Biochemist: Our target, a DNA/RNA non-specific endonuclease from Bacillales, offers a helix of mixed polarity beside a stretch rich in lysine and arginine. How does a nanobody satisfy those charges while burying enough nonpolar surface? Both chains are numbered sequentially.

Target: MSIQPKQGYTYTTDHYGRIVKVEASDLKYGEVKRNQYAQSNSGKPDRLSKDDGGHLIASIFKGSGDIDNLVPMNSQINRSGGKWYQLEQEWLAALRKDPPETVSVSIESIRYEGDSMRPTLFKIKYKIGDRRVKKVSIENKSGG

Starting nanobody: EVQLVESGGGLVQAGGSLRLSCVASGIDIDDYQMAWYRQPPGNERDWVATIFPYGTDYADSVKGRFTVSRDNAKNTLYLQMNSLEPEDTATYYCWDFESDIWGQGTLVTVSS

Backbone model:
Amino acid sequence: MSIQPKQGYTYTTDHYGRIVKVEASDLKYGEVKRNQYAQSNSGKPDRLSKDDGGHLIASIFKGSGDIDNLVPMNSQINRSGGKWYQLEQEWLAALRKDPPETVSVSIESIRYEGDSMRPTLFKIKYKIGDRRVKKVSIENKSGG
Amino acid sequence: EVQLVESGGGLVQAGGSLRLSCVASGIDIDDYQMAWYRQPPGNERDWVATIFPYGTDYADSVKGRFTVSRDNAKNTLYLQMNSLEPEDTATYYCWDFESDIWGQGTLVTVSS
Repeated sequence: MSIQPKQGYTYTTDHYGRIVKVEASDLKYGEVKRNQYAQSNSGKPDRLSKDDGGHLIASIFKGSGDIDNLVPMNSQINRSGGKWYQLEQEWLAALRKDPPETVSVSIESIRYEGDSMRPTLFKIKYKIGDRRVKKVSIENKSGG
Repeated sequence: EVQLVESGGGLVQAGGSLRLSCVASGIDIDDYQMAWYRQPPGNERDWVATIFPYGTDYADSVKGRFTVSRDNAKNTLYLQMNSLEPEDTATYYCWDFESDIWGQGTLVTVSS
């Protein structure tokens, strides 16, 4: 496994080069440029037809647009109303407070099946300000 | 043990209003991300609205007509539904994001 800091965020890969963990101990607010080619090609050939090239750390949190921050992500969980989207909206609301709350995020475990480059499960831990630590599991499928 | 109990559903004419309630136990809703979903007859559940500690979010189809809110003293989540349309006919469910627990649902029927 290797640890790669990017945009101040730490990424851990397994021996297949798949992202298995992301740490964003001080989540930032501010958008970076998207990479449409990287998003279209993330996780090929294991990407499904209804997948997005999903950011592990969204661009509005200064998540990198490069392939090392992208995984195939079911579009229902990633888009408006989906579990991944709603989690990001909670963090965004906290960062937009006056004064802003701090947000610490760890995508503690990104699970895969066999040698596939497509994640099956995301386990996320996060903390907003002085609130208790929250833990969430999201399956990489419609309904999460 | 998280438990969610919805109420307030019924029959209403198009253009009318209805307020749904979701009483929670086993969690302090002030600290939780909670949502309303609806299941139209013969269809999949659709997202309606979400409430966070620091904000709300709505599906485009209900924005401006529905308002999600909570009363922390009563540990109750509300959905105020105004300007109801026949396509709003569904069973409405309250959901806690962290526990992945659903209520039993409350039926809303909007007649034309």

Structural biologist: Every structure and binding change here is a computed prediction, with no laboratory measurement behind it.

Biochemist: Take the nanobody replacement Y54F. In CDR2, Y54 lies against target A93, A94, K97, E101, I128 and R131, hydrogen-bonding to R131.

Structural biologist: Predicted affinity decreases sharply, and no reliable pose emerges. Phenylalanine lacks only the hydroxyl, so that group probably helps anchor the ring.

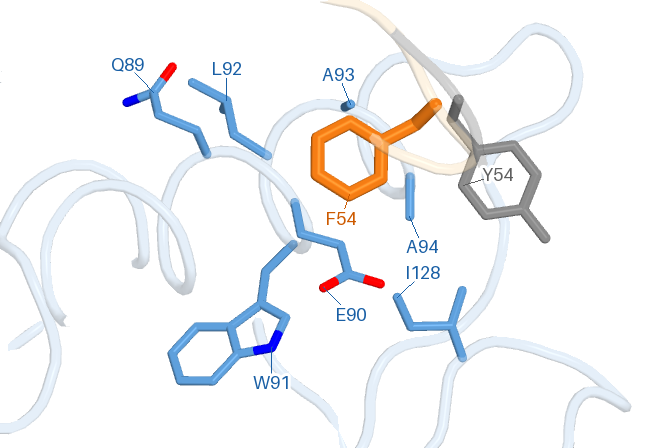
Y54F laid onto the starting pose near target E90, A93, A94 and I128, with the old side chain gray, the new one orange and target residues blue. These views use one predicted model apiece and draw its polar contacts as dashes; the text counts only contacts that most of the models share.

Biochemist: What about Y54W, putting a larger ring against the same residues?

Structural biologist: It is expected to be a much weaker binder, again with uncertain placement. The indole can donate a hydrogen bond, but perhaps not from the right spot.

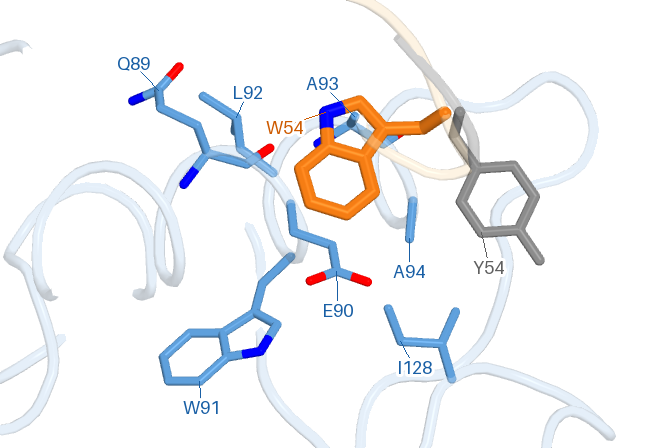
Y54W laid onto the starting pose near target A93, A94 and I128.

Biochemist: And F52L+Y54W+D57N+E98T? Besides Y54's contacts, F52 rests on target Q89 and E90, D57 hydrogen-bonds to Y85, and E98 in CDR3 pairs with R132 and touches K134.

Structural biologist: This mutant is computed to be highly unfavorable and has no dependable pose. Y54W could suffice to explain that, so we learn little about the others.

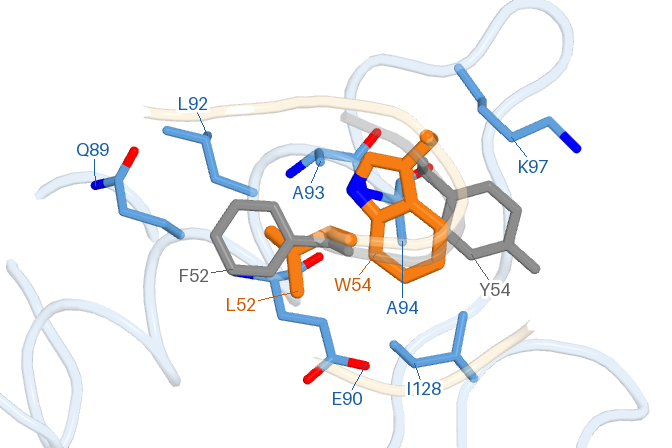
Y54W and F52L laid onto the starting pose near target Q89, E90, A93 and K97.

Biochemist: Y54R trades the ring beside the target's alanines for a flexible cation.

Structural biologist: That is predicted to impair binding severely, leaving the geometry unresolved. Arginine may cover the alanines poorly and repel target K97 and R131.

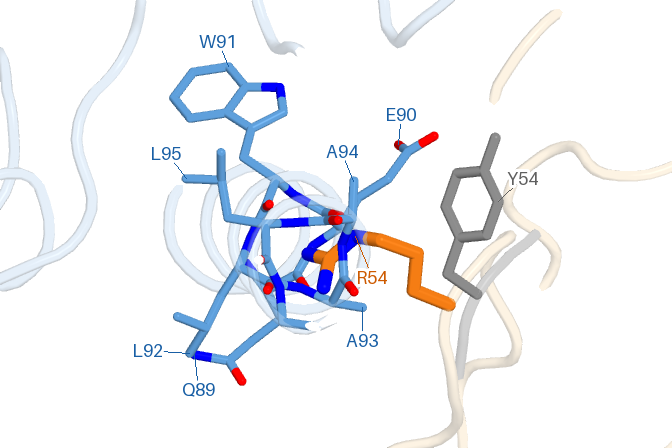
Y54R laid onto the starting pose near target E90, A93, A94 and R96.

Biochemist: F52R places arginine where phenylalanine meets target Q89 and E90.

Structural biologist: Predicted affinity decreases steeply, with no convincing arrangement of the complex. Despite the nearby acid, this spot seems to need nonpolar cover.

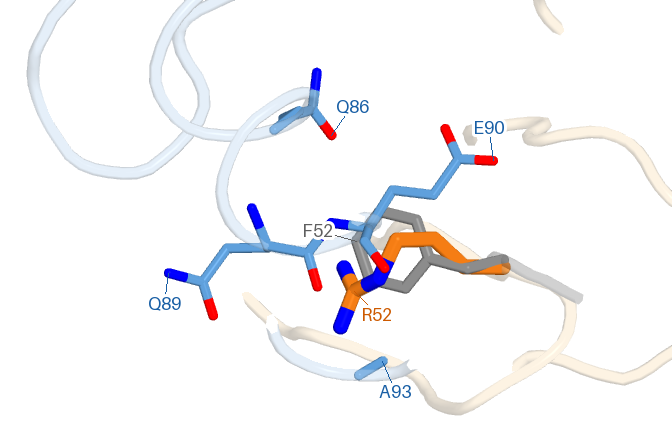
F52R laid onto the starting pose near target Q86, Q89, E90 and A93.

Biochemist: In CDR1, Q33 leans on target Q86. What does Q33I do?

Structural biologist: It is predicted to improve binding and becomes the working design. I33 sits against target E90, while nanobody W47 loses touch with Q86. Isoleucine probably suits the glutamate's methylene groups and is easier to bury than an amide.

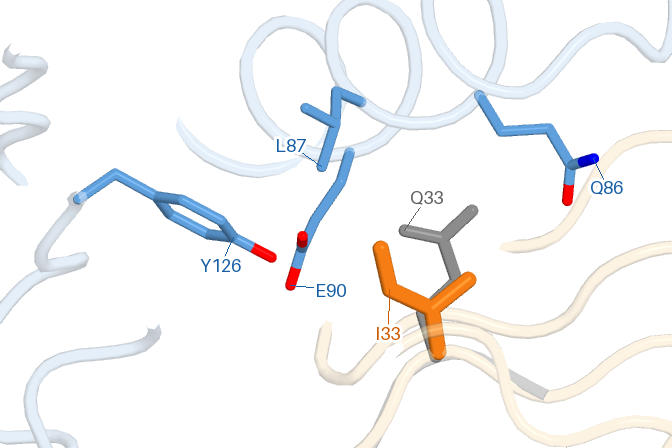
Q33I with target Q86, L87, E90 and Y126.

Biochemist: Now F52L alone, shrinking the side chain over target Q89 and E90?

Structural biologist: This is expected to be a weaker binder, so F52 stays. Leucine keeps both partners and I33 gains target Q86, but neighboring P53 loses R131. The loop may settle less well in this background.

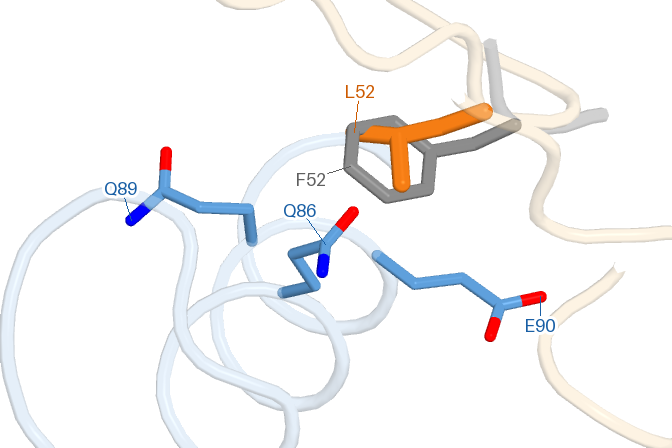
F52L with target Q86, Q89 and E90.

Biochemist: That proline touches target E90 and R131. How does P53V fare?

Structural biologist: Predicted affinity increases, and the working design takes on V53. It still touches R131, and its backbone now hydrogen-bonds to E90, plausibly because valine has the NH that proline lacks. Y54 exchanges its R131 contacts for a hydrogen bond to target E101, and D57 loses its bond to Y85.

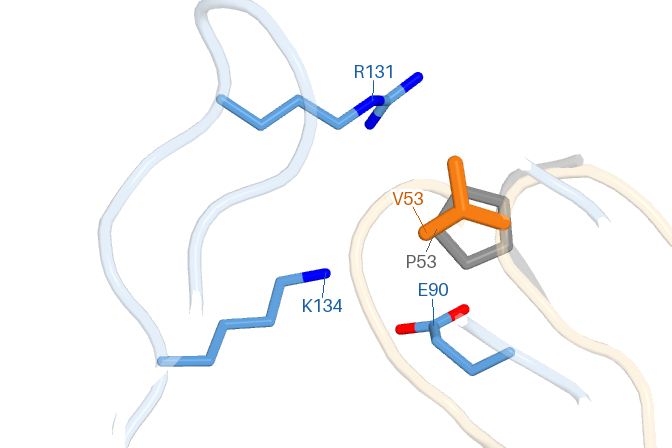
P53V with target E90, R131 and K134.

Biochemist: Consider Y32F+F52L+V53E+E98F. Y32 hydrogen-bonds to target R132, and F52 now covers Q86, Q89 and E90. V53 meets E90 and R131, while E98 pairs with R132 and touches K134.

Structural biologist: Together they are predicted to diminish binding greatly. F32 has no lasting contact, L52 loses Q86, and F98 lies on K134 and V136 without a salt bridge. E53 pairs with R131 and K134 but approaches the like-charged E90, and nanobody D31 loses its bridge to K134. Repulsion and the loss of R132's partners may both contribute.

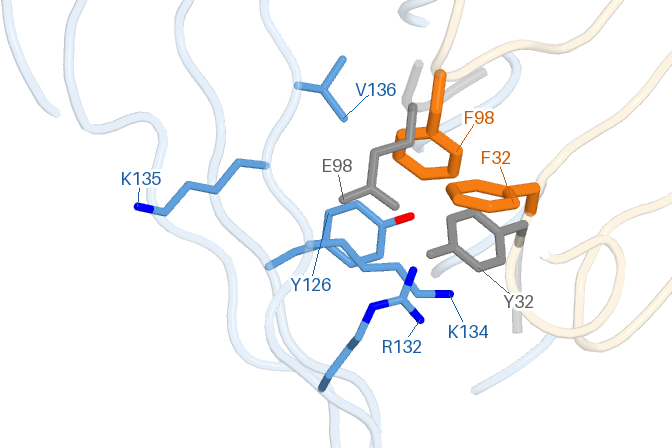
E98F and Y32F with target R132, K134 and V136.

Biochemist: And T50V+Y54I+W95R+F97L? T50 hydrogen-bonds to target Q86, and Y54 spans the patch from A93 to E101, plus I128. In CDR3, W95 rests on K83, and F97 on K83, Q86, L87 and V136.

Structural biologist: The combination is computed to be strongly unfavorable. V50 touches Q86 without the hydrogen bond, I54 retains only A93, and L97 just grazes K83 and V136. R95 bonds to the target's G143 backbone but brings positive charge near K83. Any of these could contribute.

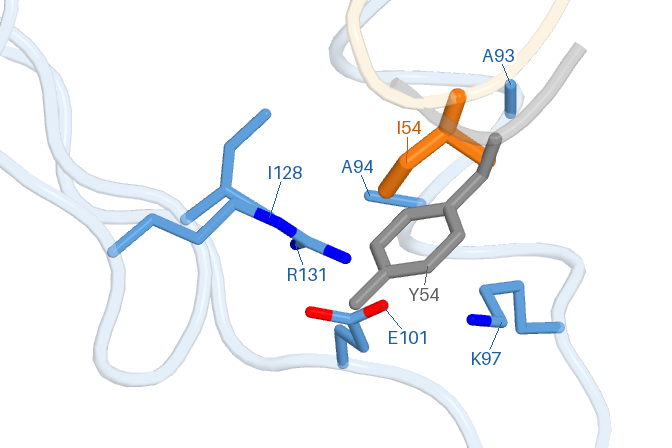
Y54I with target A93, A94, K97 and E101.

Biochemist: What about F52L alone with V53 present, where the ring covers target Q86, Q89 and E90?

Structural biologist: Predicted affinity is essentially unchanged, and the working design keeps F52. Leucine gives up Q86 and Y54 loses I128, but V53 packs against E90, Y54 regains its R131 bond and F97 reaches target I138. Leucine's cost apparently depends on its neighbors.

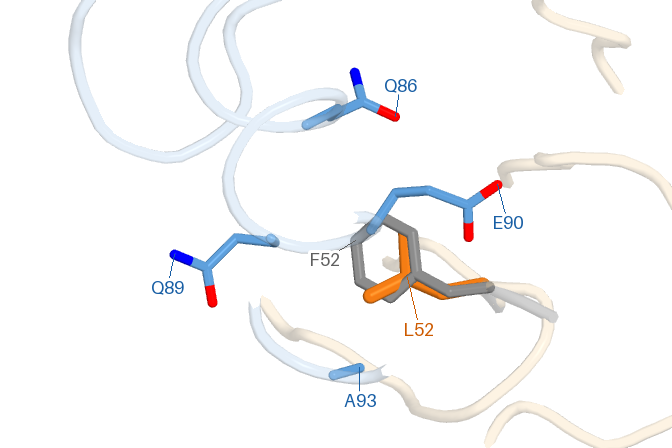
F52L with target Q86, Q89, E90 and A93.

Biochemist: Take Y32F+F52I+D57T+D100L. Y32 bonds to target R132, F52 covers Q86, Q89 and E90, D57 only brushes Y85 and Q89, and D100 in CDR3 pairs with K83.

Structural biologist: It is expected to be a far weaker binder, with no trustworthy pose. Losing polar partners for both R132 and K83 might matter, but I cannot separate the replacements.

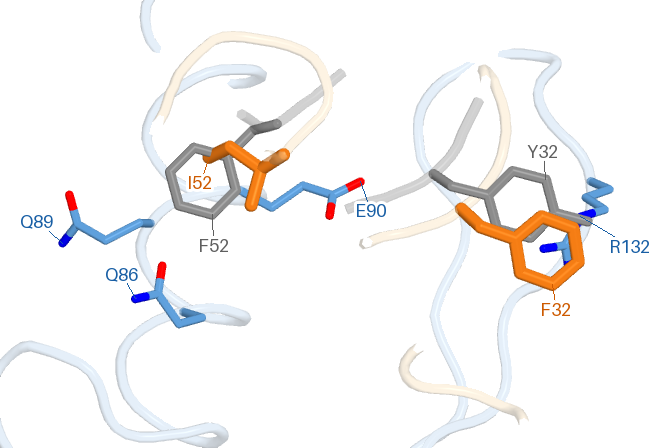
F52I and Y32F with target Q86, Q89, E90 and R132.

Biochemist: How about F52L+D57L+F97L+S99N? F52 and D57 sit as just described, F97 contacts target K83, Q86, L87 and V136, and S99 has no stable partner.

Structural biologist: This set is predicted to boost binding and becomes the working design. L52 holds Q89 and E90, L57 settles on Q89, L97 keeps the phenylalanine's partners, and N99 stays unengaged. Framework Y37 gains a hydrogen bond to the target's G81 backbone, while Y54 loses I128 and D100 loses its salt bridge. Better nonpolar fit along the helix is plausible, though no single replacement earns the credit.

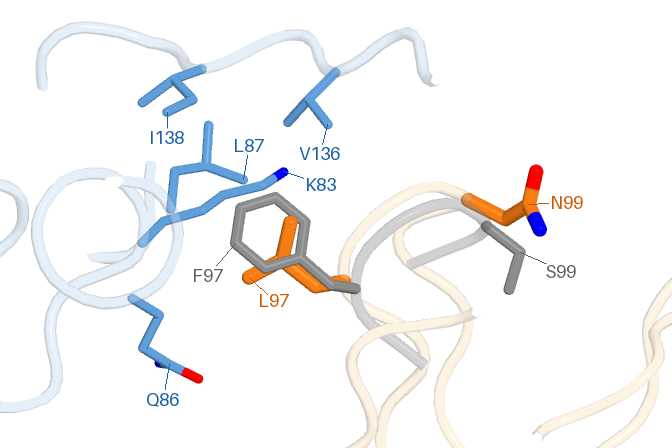
F97L and S99N with target K83, Q86, L87 and V136.

Biochemist: Then I33Q+Y54D+L97F+E98F? I33 touches target E90, Y54 covers A93, A94 and K97 and bonds to E101, and L97 meets K83, Q86, L87 and V136. E98 pairs with R132, touches K134 and V136, and bonds to the K135 backbone.

Structural biologist: Predicted affinity decreases drastically, and the pose is undetermined. Aspartate probably cannot cover the alanines and may repel E101, but undoing Q33I or removing E98's charge could also hurt.

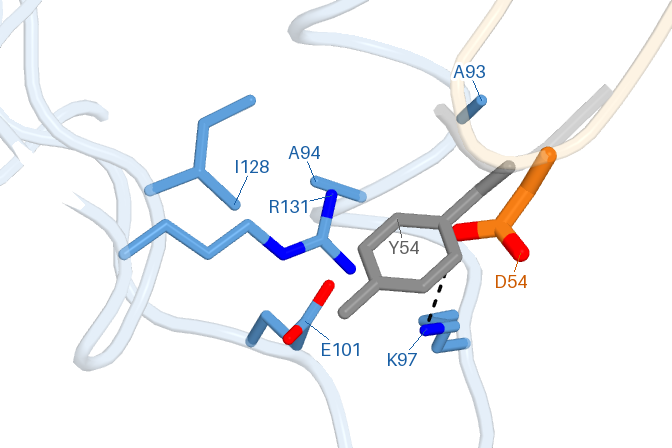
Y54D with target A93, A94, K97 and E101.

Biochemist: V53Q adds an amide where valine touches target E90 and R131, its backbone bonded to E90.

Structural biologist: It is computed to be roughly neutral, so V53 stays. Q53 keeps the backbone bond and R131 contact, and hydrogen-bonds to K134. However, nanobody D31 loses its links to R131 and K134, which may cancel the gain.

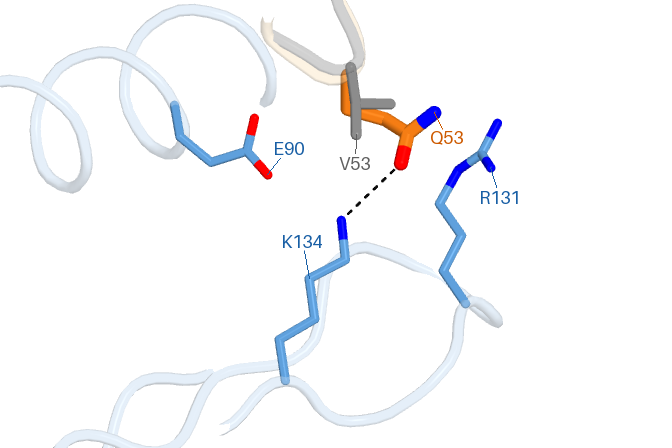
V53Q with target E90, R131 and K134.

Biochemist: Which design is best overall?

Structural biologist: The one carrying Q33I+F52L+P53V+D57L+F97L+S99N. It has a confidently modelled interface and is expected to be a much stronger binder than the start.

Its sequence: EVQLVESGGGLVQAGGSLRLSCVASGIDIDDYIMAWYRQPPGNERDWVATILVYGTLYADSVKGRFTVSRDNAKNTLYLQMNSLEPEDTATYYCWDLENDIWGQGTLVTVSS

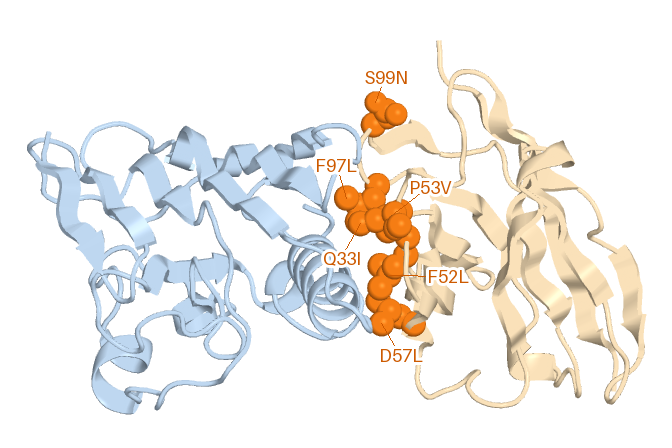
The final complex, target pale blue and nanobody pale orange, with side chains that differ from the start as orange spheres.

Biochemist: So what does this target want?

Structural biologist: The predictions favor tyrosine at nanobody position 54, covering target A93 and A94 and hydrogen-bonding nearby. Along the helix they favor nonpolar side chains: isoleucine at 33 and, in combination, leucines at 52, 57 and 97. Position 53 appears to want a backbone NH for target E90, supplied by valine or glutamine.

In the models, nanobody D31, Y32 and E98 provide acids and a hydroxyl for the basic stretch of R131, R132 and K134. Y37 and T50 bond to target Q86, W47 covers S80 and G81, and W95 rests on K83. None of these is tested alone.

The predictions argue against replacing Y54 or putting arginine at 52. More tentatively, they discourage stripping R132 of its polar partners or placing like charges beside target E90 and K83.